A tyrosine on a helix of the target, an Fe(3+)-transporting ATPase, sits amid leucines and phenylalanines, offering both a ring to pack against and a hydroxyl for hydrogen bonding. A 65-residue minibinder with two helices is modelled against this surface and the neighboring loops. Every structure and binding effect here is computed, and none has been measured.

Target sequence: MQNTLLHVSKIYKSYNKSITPSLDGVDFHIDKGEIVGIFGPNGAGKTTLISILCSILDPTLGSVTYFLDGEKTPRQVRDKLGFVPQDFSFFPELTANQNLEYFGSLYNLKKDELSTKIDELLQKVGLFHVKNKKVSTFSGGMKRRLNLIISLLHNPLILFLDEPTVGVDVQSKIAIMNLLQELNKQGTTIIYTSHHLKEAEEFCNQIILIDHGKIIACNTLTHLLSKFEVKNLEDLILLLTGSILRD

Starting binder: ERRRRYKGMSREELKEELYPFQWEYLRAIAEFENTDDPEDREELIEEIEDLREELLELFKALRKA

Each mutant carries several replacements in the binder and is compared with the parent, the best design so far.

Q: What do p.Arg11Ile and p.Leu56Trp do to the starting design?

A: Predicted affinity decreases. Ile11 removes a positive charge near the target's Lys111 but makes no steady contact. On the second helix, Trp56 keeps leucine's packing on target Phe91 and Leu94 and reaches Glu93. However, binder Arg52 loses its salt bridge to Glu93, and Gln22 and Leu55 stop packing on target Tyr102. The bulky indole may displace its neighbors.

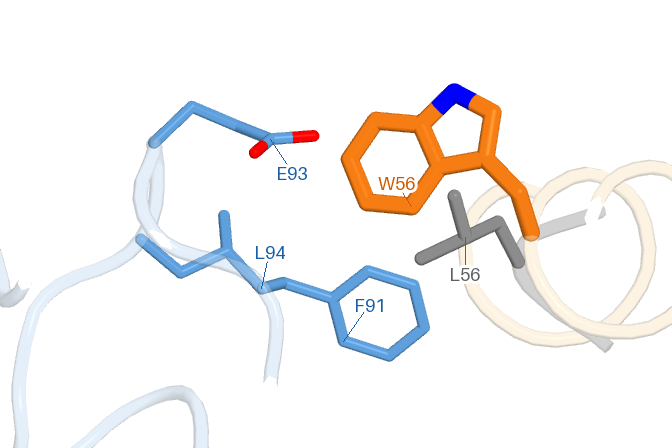
p.Leu56Trp beside target Phe91, Glu93 and Leu94, with the old side chain gray, the new one orange and target residues blue. Only one of the repeated predictions is pictured each time, with dashes for its possible hydrogen bonds; the description keeps to bonds found in a majority of the models.

Q: How does a mutant with p.Tyr19Phe, p.Leu55Asn and p.Leu62Lys fare?

A: It is predicted to bind far more weakly. Phe19 and Lys62 turn glancing contacts into packing on target Arg78 and Ser105, respectively. Asn55 still lies against the target's Tyr102, but a polar amide probably suits that ring less well than leucine. Binder Gln22 also loses its hydrogen bond to Tyr102.

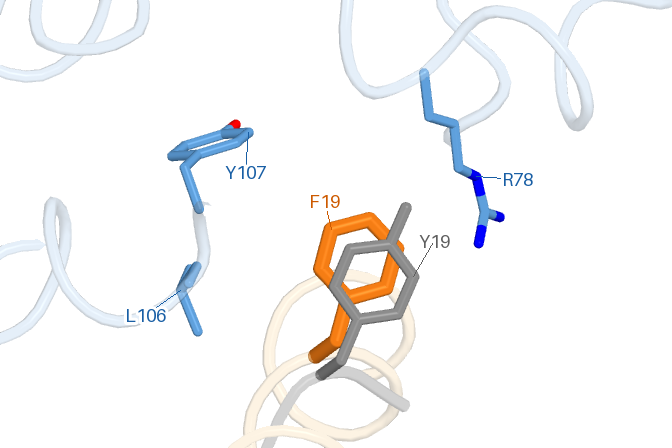
p.Tyr19Phe with target Arg78, Leu106 and Tyr107.

Q: What about p.Tyr19Leu, p.Leu26Ile and p.Phe59Tyr?

A: The combination is computed to be strongly unfavorable. Tyr59 retains phenylalanine's packing and adds hydrogen bonds to target Glu101 and the Gln98 backbone, while Ile26 stays on target Ile56. Leu19 gives up only light contacts, and binder Asn34 loses its hydrogen bond to target Tyr15. These changes do not readily explain so large a drop.

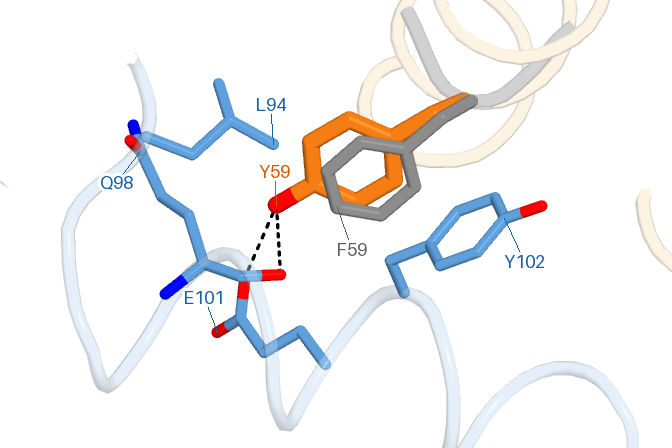
p.Phe59Tyr among target Leu94, Gln98, Glu101 and Tyr102.

Q: What happens with p.Phe21Ile, p.Glu33Lys and p.Asn34Gly, all on the first helix?

A: Predicted affinity increases, and this mutant becomes the parent. Glu33 places a negative charge near the target's Asp87, whereas Lys33 forms a salt bridge with it. Gly34 gives up asparagine's hydrogen bond to target Tyr15, and position 21 makes no steady contact either way. Turning repulsion into attraction is the likeliest explanation, though it is not tested alone.

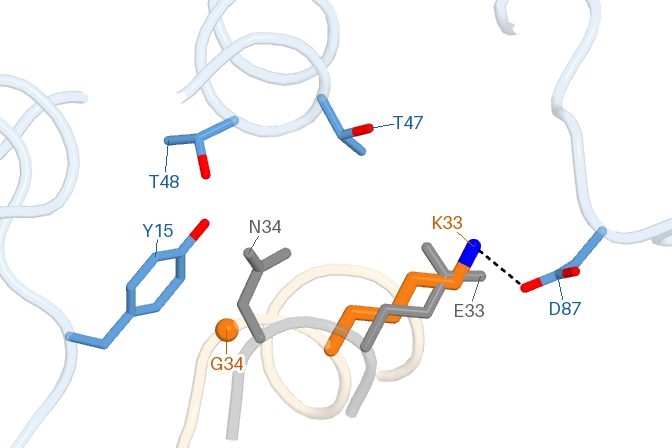
p.Asn34Gly and p.Glu33Lys with target Tyr15, Thr47, Thr48 and Asp87.

Q: Where do p.Tyr19Phe and p.Gln22Val take this parent?

A: The pair is expected to hurt. Gln22 hydrogen-bonds to and packs on target Tyr102, but the short, nonpolar Val22 retains only its contact with target Leu106. Phe19 merely grazes Leu106, where tyrosine packs. Binder Leu18 also leaves Tyr102, so a looser hold on that ring may be the cost.

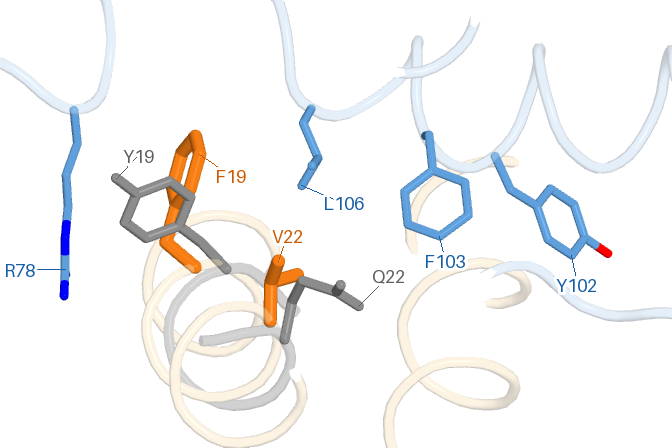
p.Gln22Val and p.Tyr19Phe with target Arg78, Tyr102, Phe103 and Leu106.

Q: What is the effect of p.Trp23Tyr with p.Phe59Ile?

A: This mutant underperforms in silico. Trp23 spans the target's Ile56 and Arg78, while Tyr23 reaches only Arg78. Ile59 keeps target Leu94 and Tyr102 and picks up Phe91, but loses Gln98 and Glu101. Both smaller side chains seem to leave useful surface uncovered.

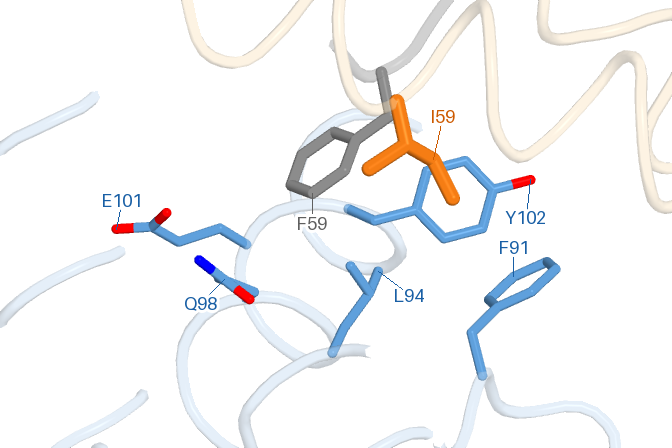
p.Phe59Ile with target Phe91, Leu94, Gln98, Glu101 and Tyr102.

Q: And p.Tyr25Asp together with p.Lys33Tyr?

A: Predicted affinity decreases sharply. Tyr33 hydrogen-bonds to target Asp87 but cannot supply lysine's charge, and Asp25 loses a faint contact with target Ser89. Farther away, binder Gln22 lets go of target Tyr102, and the salt bridge from binder Arg52 to target Glu93 disappears, suggesting a disturbance across the interface.

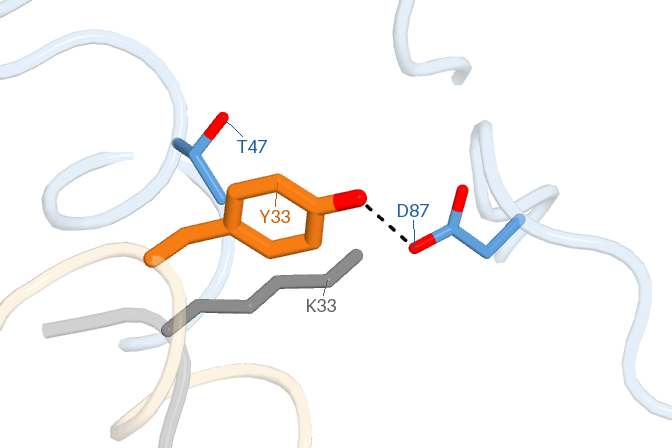
p.Lys33Tyr near target Thr47 and Asp87.

Q: How do p.Arg5Val, p.Glu31Leu and p.Asp40Glu compare with the parent?

A: Predicted binding is essentially unchanged, so the parent stays. Position 5, in a loop, has no steady target contact. Leu31 adds packing on target Tyr15 to the existing contact with Leu57. Glu40 keeps the hydrogen bond to target Asn16 but loses the salt bridge to Lys17. Gain and loss may cancel.

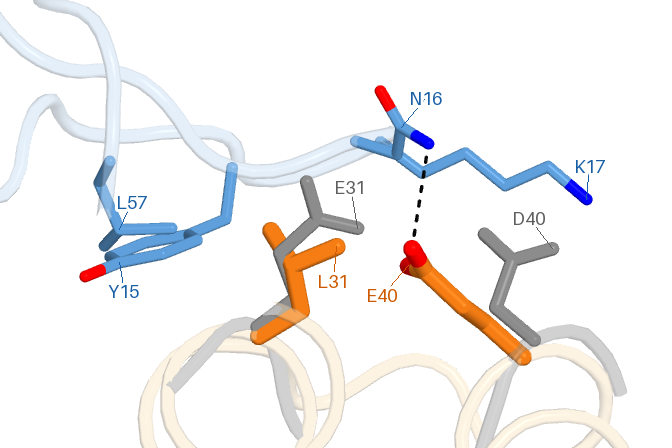
p.Glu31Leu and p.Asp40Glu with target Tyr15, Asn16, Lys17 and Leu57.

Q: What comes of p.Gln22His, p.Arg41Lys and p.Arg52Phe?

A: The computed effect is about neutral, and none is kept. His22 preserves glutamine's contacts, including the hydrogen bond to target Tyr102, and adds packing on Phe103. Phe52 stays on target Phe91 but forfeits the salt bridge to Glu93, perhaps offsetting that gain. Position 41 lacks steady contact in either form.

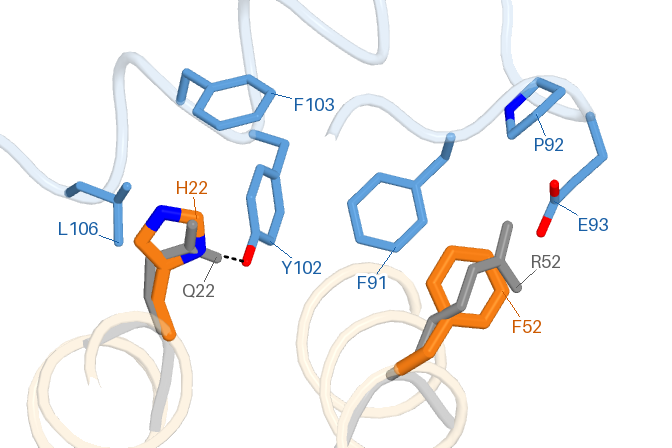
p.Gln22His and p.Arg52Phe with target Phe91, Glu93, Tyr102 and Phe103.

Q: What if the replacements are p.Trp23Phe and p.Arg52Tyr?

A: The mutant is predicted to bind more weakly. Phe23 still touches target Ile56 and Arg78, though with a smaller ring. Tyr52 trades arginine's salt bridge to target Glu93 for a hydrogen bond and no longer packs on Phe91. Either replacement could account for the decline.

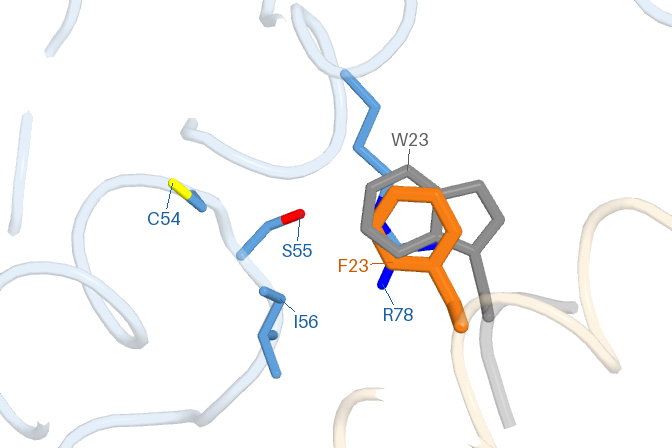
p.Trp23Phe beside target Cys54, Ser55, Ile56 and Arg78.

Q: How do p.Leu26Met, p.Arg27Thr and p.Leu55Phe perform?

A: Together they are computed to be unfavorable. Met26 stays on target Ile56, Thr27 gains a hydrogen bond to that residue's backbone, and Phe55 reaches target Phe91 as well as Tyr102. Yet binder Lys15, Gln22 and Lys33 lose packing on target Ser105, Tyr102 and Asp87, respectively. The local gains may come at the expense of overall fit.

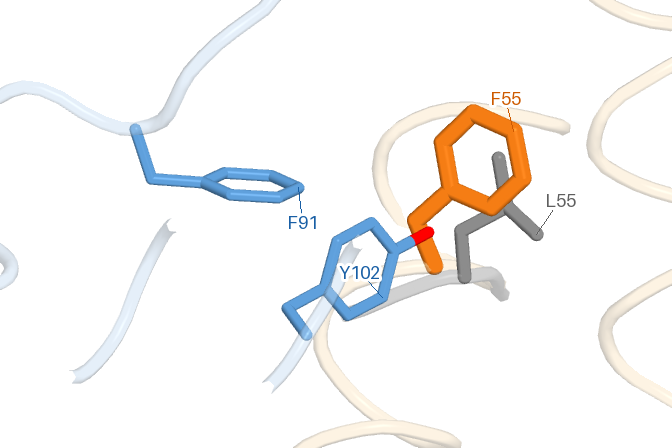
p.Leu55Phe with target Phe91 and Tyr102.

Q: What happens when p.Arg5Val is paired with p.Gln22His?

A: This mutant outperforms the parent in silico and takes its place. Histidine again keeps the hydrogen bond to target Tyr102 while packing on Tyr102, Phe103 and Leu106. A polar ring plausibly suits this aromatic patch. Val5 makes no steady contact, which points toward His22, although an indirect contribution from valine remains possible.

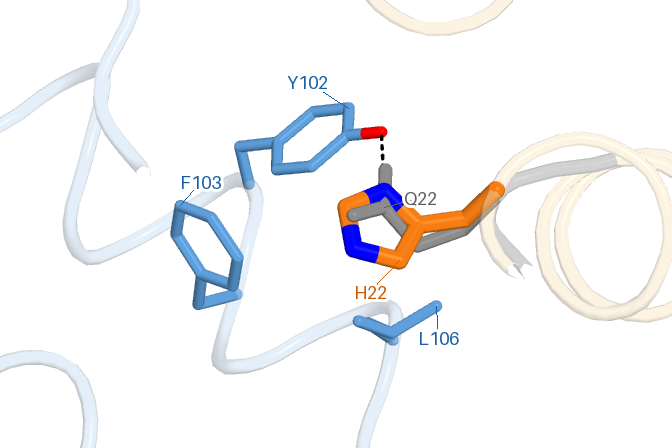
p.Gln22His against target Tyr102, Phe103 and Leu106.

Q: How does the new parent respond to p.Trp23Tyr, p.Leu55Asn and p.Leu58Ala?

A: The set is expected to hurt badly. Tyr23 again misses target Ile56. Asn55 forms a hydrogen bond to target Tyr102, which leucine only brushes in this parent, while binder His22 loses its own. That bond from position 22 is absent in both Asn55 mutants, hinting at interference. Position 58 has no steady target contact before or after.

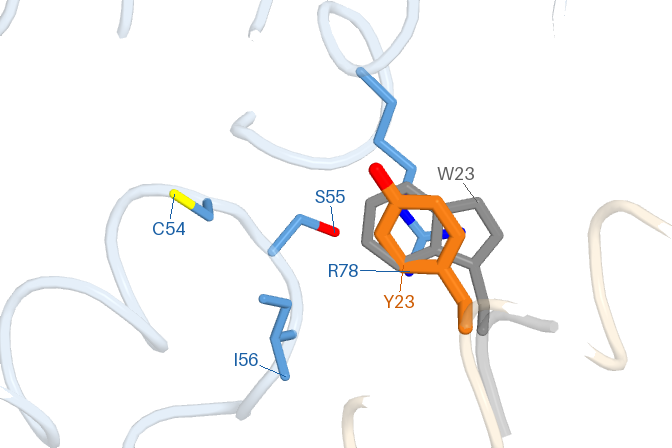
p.Trp23Tyr with target Cys54, Ser55, Ile56 and Arg78.

Q: What do p.Ile29Arg, p.Glu31Leu and p.Lys64Ala bring?

A: Predicted affinity holds about level, and the parent is retained. Where isoleucine only skims target Asp87, Arg29 hydrogen-bonds to the backbone of Asp87 and Phe88 and packs on Ser89. Leu31 firms up contact with target Tyr15 and Leu57, while position 64 makes no steady contact. Binder Leu18 leaves target Ser105, but why the additions yield so little is unclear.

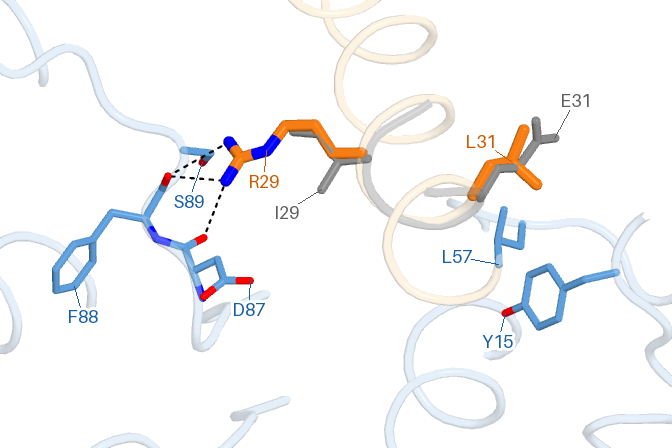
p.Ile29Arg and p.Glu31Leu with target Tyr15, Leu57, Asp87, Phe88 and Ser89.

Q: What follows from p.Leu18Ile, p.Gly34Lys and p.Phe59Ile?

A: Predicted affinity decreases. Ile18 keeps target Tyr102 but loses Ser105, and Lys34 packs on target Tyr15, which glycine hardly reaches. Ile59 once more exchanges target Gln98 and Glu101 for Phe91, consistent with a flat ring fitting this spot better than a branched chain.

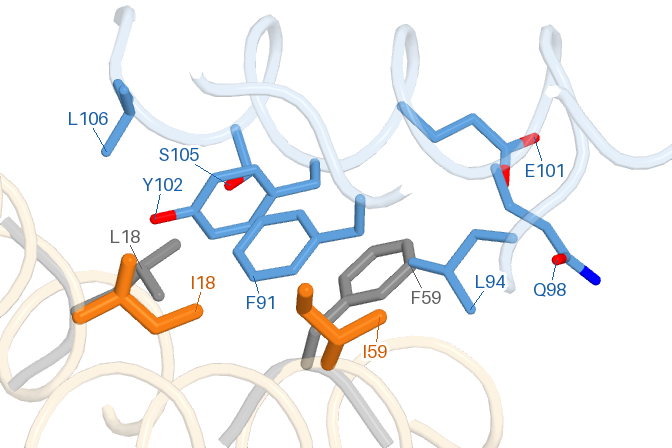
p.Phe59Ile and p.Leu18Ile with target Phe91, Leu94, Gln98, Glu101, Tyr102 and Ser105.

The best design overall carries p.Arg5Val, p.Phe21Ile, p.Gln22His, p.Glu33Lys and p.Asn34Gly. It is predicted to bind more tightly than the start, with a confidently modelled interface.

Final binder: ERRRVYKGMSREELKEELYPIHWEYLRAIAEFKGTDDPEDREELIEEIEDLREELLELFKALRKA

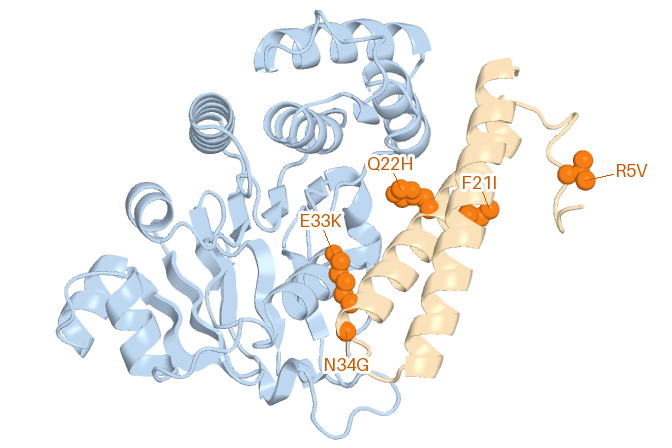
The final complex, with the target pale blue, the binder pale orange and side chains that differ from the start as orange spheres.

So what does this target want? The predictions favor a binder that surrounds target Tyr102 with leucine at position 18, phenylalanine at 59 and a hydrogen-bonding side chain at 22, preferably histidine. Binder Trp23 and Leu26 cover target Ile56, and Leu56 rests on target Phe91 and Leu94. Around these, the favored design pairs opposite charges: binder Lys33 with target Asp87, Arg52 with Glu93, and Asp37 and Asp40 with Lys17.

Although no replacement is tested alone, the predictions argue against smaller rings at binder position 23, valine at 22, isoleucine or tyrosine at 59, asparagine or phenylalanine at 55, tryptophan at 56, and giving up the positive charge at 33. Above all, they favor preserving the hydrogen bond from position 22 to target Tyr102, since every mutant that loses it is predicted to bind more weakly, whatever it gains elsewhere.